# Computational notebook: an antibody Fv against a SnoaL-like domain-containing protein

The target is a SnoaL-like domain-containing protein from *Pseudoalteromonas luteoviolacea*.

Target sequence: MKYLMLPLLFLAGCSSTSSVDENTKRLCENTLYQYTQIRDKGTTSQYLSLFTKDASFTVKRFGIELNGSKELADRFESARTKNKSVHLLTSGDVYVSAEGQLKAASNFILFMKEKNADVETKVLSGRYIDNLVISNNKCLFQTRDVIVDRIDTL

Starting antibody, heavy chain (HC) and light chain (LC), each numbered sequentially: VH: QVQLVQSGAEVKKPGASVKVSCKASGYSFDTSPVHWVRQAPGQGLEWMGTIQVFFGSSNYAQKFQGRVSMTRDTSTSTVYMELSSLRYEDTAVYYCARADYTVYYVRGKEHAKEKEYWGQGTLVTVSS VL: QSVLTQPASVSGSPGQSITISCTGTSSDVGRYFRVSWYQQHPGKAPKLMIYEVSNRPSGVSSRFSGSKSGNTASLTISGLQAEDEADYYCFSRAGSSYWVFGGGTKLTVL

Here is the predicted structure of the unmutated complex.
């Protein structure tokens, strides 16, 4: 039995079709990958350059809410001083919402261990849900929400 | 069910230190932050600080900076609050409080629900 | 410095709606979505009634609602009942990694 494909005409009558142009997609995918590299090995200035000045960053599972460049920088520096981390971006999708907001949804794995401690490595798995903006031919995080799905140890 | 059980009441002299424990049962001990909150007799609630149990870092209200230390022992699912150089005005009930995060789905959409748990309180009396 | 101002007391009759205000600044209530309301009966630990401005935890009556406008958060209790008589505190993120309670409001049910 052939699969019956309903034409998109039912949806096109009530809304416009929108897609992310290739250049925007490429800029934002680069930002997603740069986050992992910069978060692990970059400078504070490089880290802040990924975000708008008024950006927010949340990890609800850990009660973390950061607003603006100073709070982002403080957390980044504290985490880098205390922990050795490797962030792996395992997937990513850049899209435009029905409301016209540029967004990304991605999956990550994070290996994390306290420096100067004889402790087990923590492995965090989860998702990033992002609102993005284009500014001066660069894709920036306006919001990054981190969803921690699993915490394991090695 | 998650429960927070605090150590018993203490009587201390001025200048001494007190260490209050807060033992958790439940799967999410190592992920949820713990607030320490006190309430002097007839007074309102006062935030003292928060320990980020997963990361081991703490942030303290400026009023207590230098006198308070918040620590954790993951092997016993216990957090501690130690207050030093006690004064008469430190007489209060001391509470620990934490949130648990539950992720569930409704109609294919992900939702998160936060539950918060409080310890029973620990009375610390500072008297001569 | 972060100071959350609540009225010292409010009162209402059974069945009425009442609103408790919590006024902060653009550095706390006006900045962060983590604004909560706690109910405390005498001799008991506080109970979370509202989190993230307007969300109710499981087991909290729909008579309780929260909102925020500018630097002021509000707790509204509709259909007031005798057991609602308690102290109420707002609690907000304030500055980097700090939190602050409001001074508390005593609700009397007449």
């Amino acid at each position: 039995m052939k699969y019956l494909m309903l034409p998109l005409l039912f949806l096109a009558g009530c809304s416009s079709t929108s897609s992310v142009d290739e250049n925007t997609k490429r800029l934002c995918e680069n930002t997603l990958y740069q986050y992992t590299q910069i978060r692990d090995k970059g400078t504070t200035s490089q880290y802040l350059s990924l975000f708008t000045k008024d950006a927010s960053f949340t990890v609800k599972r850990f009660g973390i809410e950061l607003n603006g460049s100073k709070e982002l920088a403080d957390r980044f520096e504290s985490a880098r001083t205390k922990n050795k981390s490797v962030h792996l971006l395992t997937s990513g999708d850049v899209y435009v919402s029905a409301e016209g907001q540029l967004k990304a949804a991605s999956n990550f794995i994070l290996f994390m261990k306290e420096k100067n401690a004889d402790v087990e490595t923590k492995v965090l798995s989860g998702r990033y849900i992002d609102n993005l903006v284009i500014s001066n031919n660069k894709c920036l995080f306006q919001t990054r929400d981190v969803i921690v799905d699993r915490i394991d140890t090695l | 069910q998650v429960q927070l059980v605090q150590s018993g009441a203490e009587v201390k002299k001025p200048g001494a230190s007190v260490k209050v424990s807060c033992k958790a049962s439940g799967y999410s001990f190592d992920t949820s932050p713990v607030h320490w909150v006190r309430q002097a007799p007839g007074q309102g609630l006062e935030w003292m600080g928060t320990i980020q149990v997963f990361f081991g870092s703490s942030n303290y209200a400026q009023k207590f900076q230098g006198r308070v230390s918040m620590t954790r022992d993951t092997s016993t699912s216990t957090v501690y609050m130690e207050l030093s150089s006690l004064r008469y005005e430190d007489t209060a009930v001391y509470y620990c409080a934490r949130a648990d995060y539950t992720v569930y789905y409704v109609r294919g959409k992900e939702h998160a629900k936060e539950k918060e748990y409080w310890g029973q309180g620990t009375l610390v009396t500072v008297s001569s | 410095q972060s100071v959350l101002t609540q009225p010292a007391s409010v009162s209402g009759s059974p069945g009425q709606s009442i609103t408790i205000s919590c006024t902060g600044t653009s550095s706390d209530v006006g900045r962060y979505f983590r604004v909560s309301w706690y109910q405390q009966h005498p001799g008991k630990a506080p109970k979370l009634m509202i989190y993230e401005v307007s969300n109710r935890p499981s087991g909290v009556s729909s008579r309780f609602s929260g909102s925020k406008s500018g630097n002021t958060a509000s707790l509204t209790i509709s259909g007031l009942q005798a057991e609602d008589e308690a102290d109420y505190y707002c609690f907000s993120r304030a500055g980097s990694s700090y939190w602050v309670f409001g001074g508390g409001t005593k609700l009397t049910v007449l």

Every structure and every effect below is computed by a structure prediction model, and none has been confirmed by experiment.

## 1. HC p.Gln52Glu

If I had to sum up HC p.Gln52Glu in a word, it'd be better, and by a large predicted margin. Residue 52 sits in CDR-H2. In the parent sequence, the Gln52 side chain hydrogen-bonds to the backbone of target Phe62. Glu52 instead forms a salt bridge with target Arg75, while HC Pro33 gains contact with target Gly63. The likely reason is charge: an acidic side chain suits a basic neighbor better than a neutral amide does. The swap is carried forward.

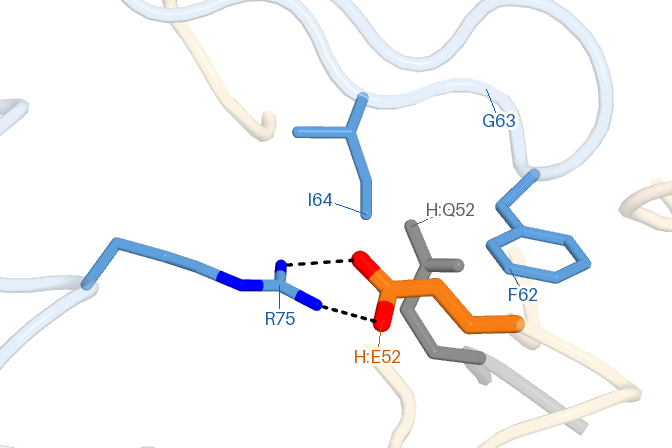
HC p.Gln52Glu with target Phe62, Gly63, Ile64 and Arg75; the old side chain is gray, the new one orange and the target's residues blue. Throughout, dashed lines are the polar contacts of just the one model drawn; the text follows the consensus of the predictions, so the two can differ.

## 2. HC p.Phe55Ala

As long as HC p.Phe55Ala is included, the binder is expected to fall far short of the parent sequence. Phe55, also in CDR-H2, lies against target Phe62, Ile64 and Met112, a largely hydrophobic patch. Ala55 keeps no lasting contact with the target. HC Val103 picks up a contact with target Lys60, which evidently doesn't compensate. The loss probably reflects how little nonpolar surface a methyl group offers. The parent sequence stays as it is.

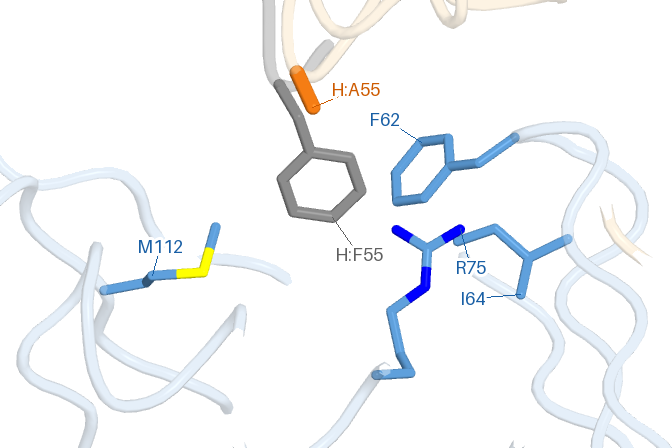
HC p.Phe55Ala with target Phe62, Ile64, Arg75 and Met112.

## 3. LC p.Tyr32Ile

LC p.Tyr32Ile is likely a wash, by prediction. Tyr32 in CDR-L1 touches target Glu65, Asn67 and Glu71, and hydrogen-bonds to Glu71. Ile32 holds none of these, and neighboring LC Arg31 also lets go of target Asn67. So many lost contacts would suggest a penalty, yet none is predicted, and the contacts don't explain why. The swap is not carried forward.

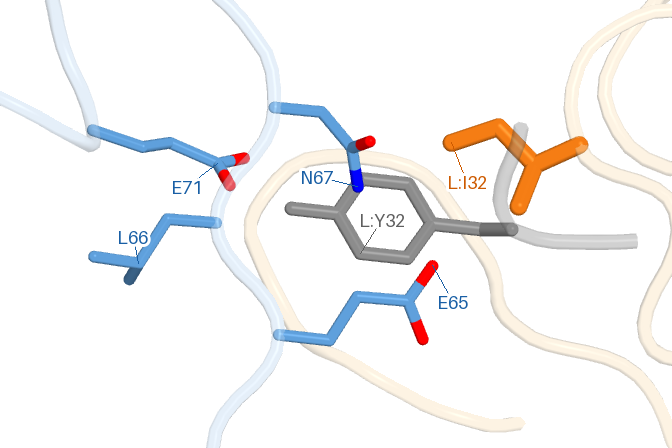
LC p.Tyr32Ile with target Glu65, Leu66, Asn67 and Glu71.

## 4. HC p.Phe55Ile

The HC p.Phe55Ile variant is predicted to bind the target much worse. This swap returns to the CDR-H2 position that meets target Phe62, Ile64 and Met112. Ile55 is still hydrophobic, but it manages only slight contact with target Arg75, Asn83 and Met112, and its hold on Phe62 and Ile64 is gone. Presumably the smaller, non-aromatic side chain cannot cover the same patch. The parent sequence is kept.

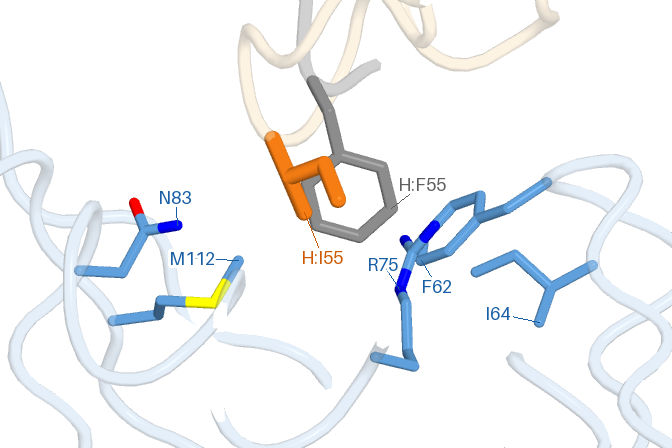
HC p.Phe55Ile with target Phe62, Ile64, Arg75, Asn83 and Met112.

## 5. LC p.Tyr32Gly

Modelling of LC p.Tyr32Gly against the target places it level with the parent sequence. The swap strips CDR-L1 position 32 of its side chain, and with it the contacts to target Glu65, Asn67 and Glu71 and the hydrogen bond to Glu71. In partial exchange, the side chain of LC Arg31 hydrogen-bonds to the backbone of target Glu65. That new bond may offset some of the loss, though this is only an inference. The swap is not adopted.

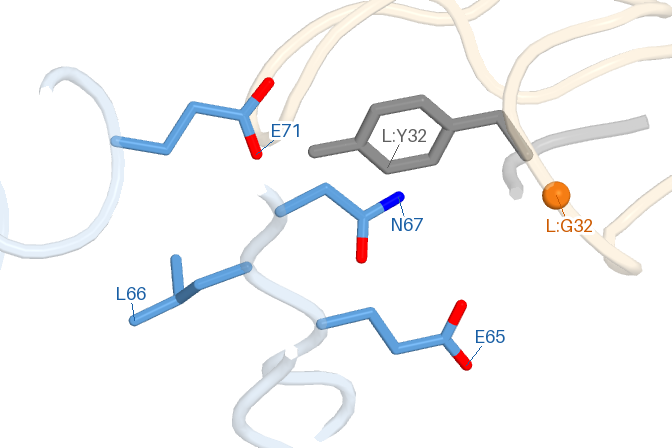
LC p.Tyr32Gly with target Glu65, Leu66, Asn67 and Glu71.

## 6. HC p.Phe55Trp

If I had to sum up HC p.Phe55Trp in a word, it'd be worse, with a large predicted drop. Trp is aromatic like Phe, but bulkier. In the model, Trp55 still rests against target Phe62, Ile64 and Met112, the same three residues that Phe55 meets. The contact list therefore doesn't account for the result; the extra bulk may fit poorly here, but nothing in the contacts shows it. The parent sequence stands.

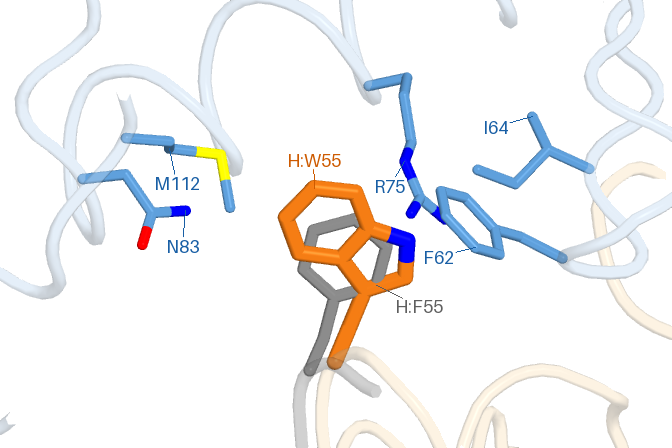
HC p.Phe55Trp with target Phe62, Ile64, Arg75, Asn83 and Met112.

## 7. HC p.Phe54Ile/p.Ala99Thr with LC p.Gly95Asn

As long as HC p.Phe54Ile/p.Ala99Thr and LC p.Gly95Asn are included together, the binder is predicted to outbind the parent sequence. In CDR-H2, Phe54 touches target Phe62, Met112, Lys122, Leu124 and Ile151; Ile54 keeps only Phe62, Lys122 and Ile151. HC Phe55 also loses target Ile64. In CDR-H3, residue 99 has no lasting target contact before or after. In CDR-L3, Asn95 gains a faint contact with target Glu71 where Gly95 had none. Fewer contacts overall don't explain a gain, and no single swap can be credited. All three are carried forward.

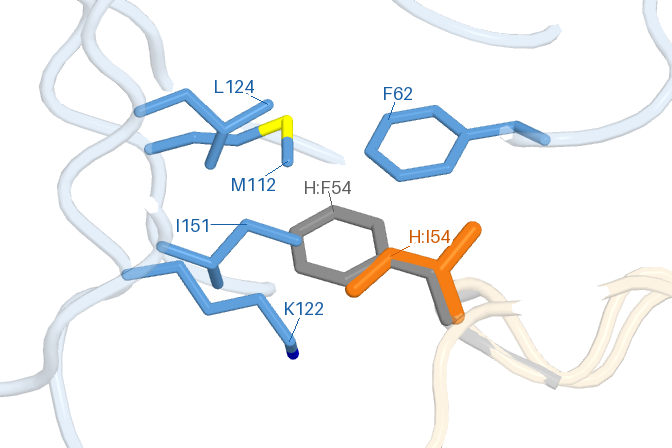
HC p.Phe54Ile with target Phe62, Met112, Lys122, Leu124 and Ile151.

## 8. HC p.Val103Glu

HC p.Val103Glu is likely a wash, by prediction. Val103 in CDR-H3 makes only light contact with target Arg127 and Ile147. Glu103 settles against Ile147, but no salt bridge with Arg127 appears in the model. Without that pairing, the added negative charge plausibly has little to gain. The parent sequence is unchanged.

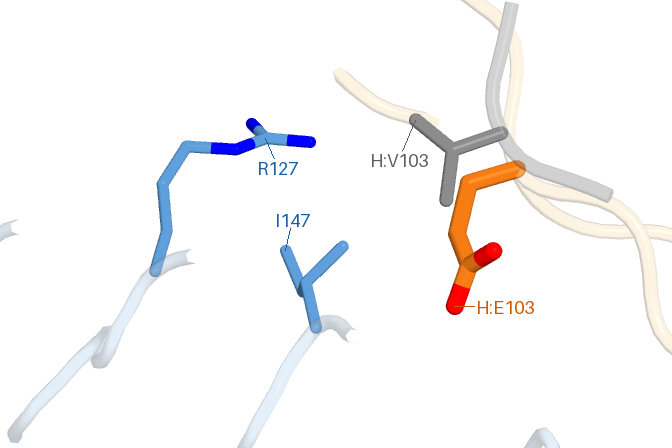
HC p.Val103Glu with target Arg127 and Ile147.

## 9. HC p.Ser28Gly/p.Asp30Glu with LC p.Val29Leu

The variant with HC p.Ser28Gly/p.Asp30Glu and LC p.Val29Leu is predicted to bind the target worse. The first two swaps lie in CDR-H1 and the third in CDR-L1; none of these residues has a lasting target contact before or after. The changes appear nearby in the light chain. Arg34 loses its salt bridge with target Glu65, and Tyr32 its hydrogen bond to Asn67. The backbones of Arg31 and Phe33 gain hydrogen bonds to Asn67 and Glu65, and Glu52 gains contact with Lys60. Losing the charged pair may matter most, but the trial cannot say which swap is responsible. None is kept.

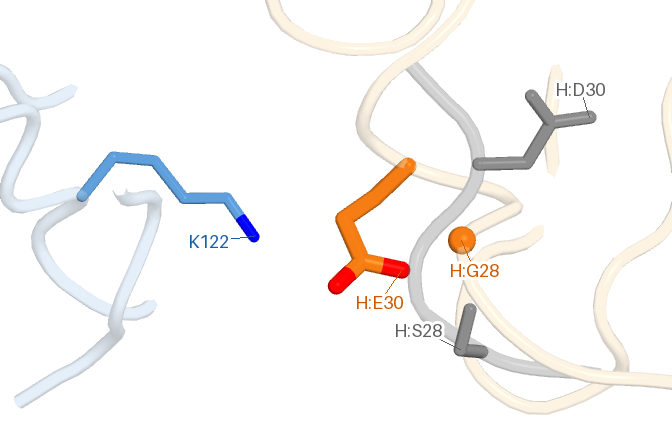
HC p.Asp30Glu and p.Ser28Gly with target Lys122.

## 10. LC p.Val29Leu/p.Val35Pro/p.Pro57Ala

Modelling of LC p.Val29Leu/p.Val35Pro/p.Pro57Ala against the target places it level with the parent sequence. Positions 29 and 35 are in CDR-L1 and 57 is in CDR-L2. None has a lasting target contact in either version. LC Arg31 gains a salt bridge with target Asp54 and a side-chain hydrogen bond to that residue's backbone, yet no benefit is predicted. The contacts don't say why. The set is not adopted.

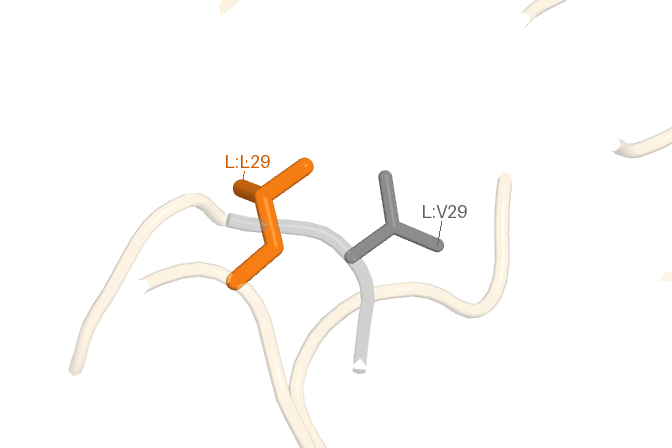
LC p.Val29Leu, with no target residue close enough to be drawn.

## 11. HC p.Pro33Arg/p.Glu52Gln with LC p.Ala94Val

If I had to sum up HC p.Pro33Arg/p.Glu52Gln with LC p.Ala94Val in a word, it'd be neutral, as predictions go. In CDR-H1, Pro33 rests against target Phe62 and Gly63, while Arg33 only grazes them. In CDR-H2, Gln52 gives up the salt bridge with target Arg75 and returns to Phe62, bonding to its backbone. LC residue 94, in CDR-L3, has no lasting contact either way. The whole pose shifts: HC Asp30 gains a salt bridge with target Lys122, while HC Tyr101 loses Lys60. New contacts may balance lost ones, but the swaps cannot be separated. The parent sequence keeps Glu52.

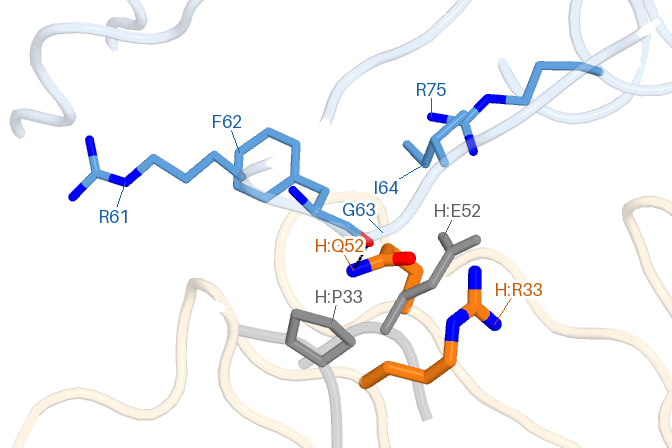
HC p.Glu52Gln and p.Pro33Arg with target Arg61, Phe62, Gly63, Ile64 and Arg75.

## 12. HC p.Pro33Phe/p.Tyr105Glu with LC p.Arg34Lys

As long as HC p.Pro33Phe/p.Tyr105Glu and LC p.Arg34Lys are included together, the binder is predicted to underperform the parent sequence. In CDR-H1, Phe33 has only a weak hold on target Phe62 and loses Gly63. In CDR-H3, Tyr105 hydrogen-bonds to target Arg127; Glu105 forms a salt bridge with it but also sits near the like-charged Asp149. In CDR-L1, Lys34 preserves the salt bridge with target Glu65. HC Thr31 also loses Ile151. Repulsion from Asp149 may contribute, though no one swap can be blamed. None is carried forward.

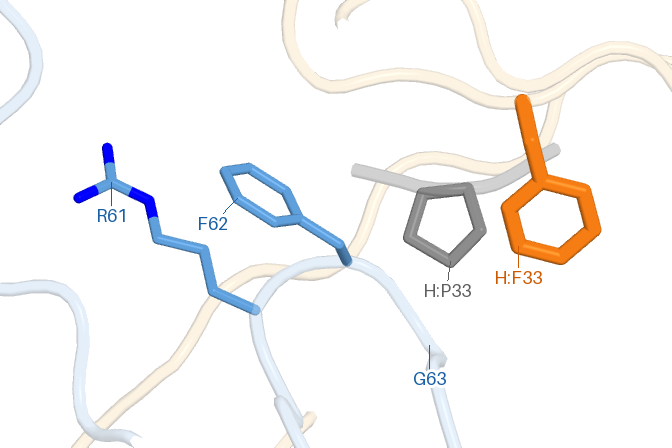
HC p.Pro33Phe with target Arg61, Phe62 and Gly63.

## 13. HC p.Asp30Glu

HC p.Asp30Glu is likely a wash, by prediction. Here the CDR-H1 swap from trial 9 stands alone. Neither Asp30 nor Glu30 has a lasting target contact, and both carry a negative charge, which fits the lack of change. It also suggests that this swap by itself doesn't account for the earlier setback. The parent sequence remains.

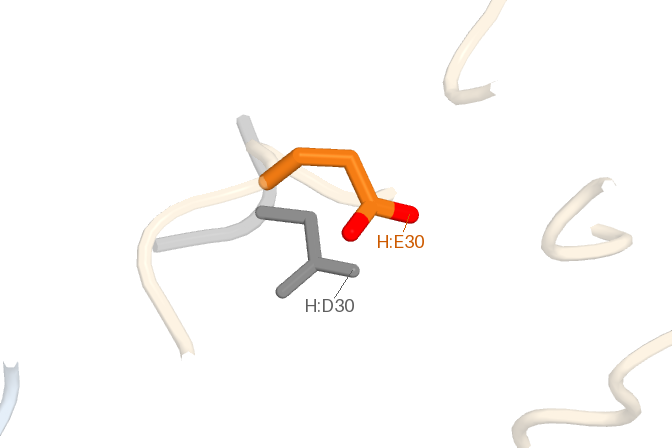
HC p.Asp30Glu, with no target residue close enough to be drawn.

## 14. HC p.Thr31Val

The HC p.Thr31Val variant is predicted to bind the target about as well. Thr31 in CDR-H1 hydrogen-bonds to target Arg61 and touches Phe62 and Ile151. Val31 gives up the hydrogen bond but stays against all three residues. The two side chains are similar in size, so the retained contact probably makes up for the lost polar one. The parent sequence is not replaced.

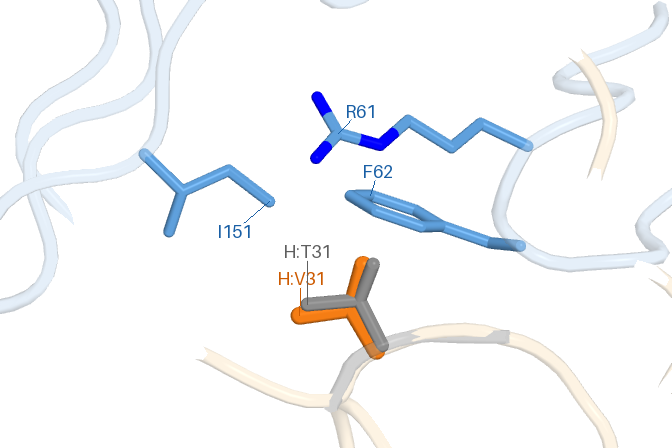
HC p.Thr31Val with target Arg61, Phe62 and Ile151.

## The final design and what this target wants

The overall best is the variant from trial 7, which combines HC p.Gln52Glu/p.Phe54Ile/p.Ala99Thr with LC p.Gly95Asn and is predicted to be far better than the starting antibody.

Final sequence: VH: QVQLVQSGAEVKKPGASVKVSCKASGYSFDTSPVHWVRQAPGQGLEWMGTIEVIFGSSNYAQKFQGRVSMTRDTSTSTVYMELSSLRYEDTAVYYCARTDYTVYYVRGKEHAKEKEYWGQGTLVTVSS VL: QSVLTQPASVSGSPGQSITISCTGTSSDVGRYFRVSWYQQHPGKAPKLMIYEVSNRPSGVSSRFSGSKSGNTASLTISGLQAEDEADYYCFSRANSSYWVFGGGTKLTVL

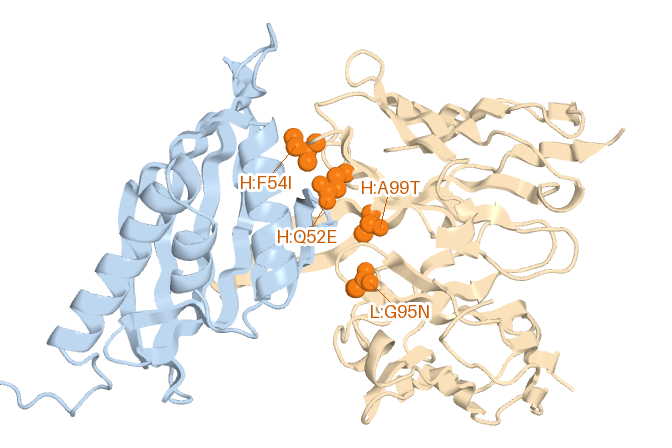
The whole final complex, target pale blue and binder pale orange, with the side chains that differ from the start as orange spheres.

The predictions favor a heavy chain centered on target Phe62. HC position 55 is the most demanding: it wants Phe, and Ala, Ile and Trp are all predicted to be far worse. At HC 52, Glu facing target Arg75 is strongly favored when tested alone, although Gln is tolerated in one combination where the pose shifts. HC 54 accepts Ile, with the doubt that it arrived alongside two other swaps. HC 31 takes Thr or Val, so modest size seems to matter more there than the hydrogen bond.

Around this core, the model pairs LC Arg34 with target Glu65, LC Glu52 with Lys60, and HC Glu110 with Arg127. These matched charges look worth keeping, though none was tested alone. LC 32 is forgiving, since Ile and Gly both stay level with Tyr despite losing its contacts.

What to avoid is clearest at HC 55: any trimming or enlarging of Phe. More tentatively, the predictions caution against pairing Phe at HC 33 with Glu at HC 105, near target Asp149. They also warn that a longer contact list does not guarantee a better predicted binder.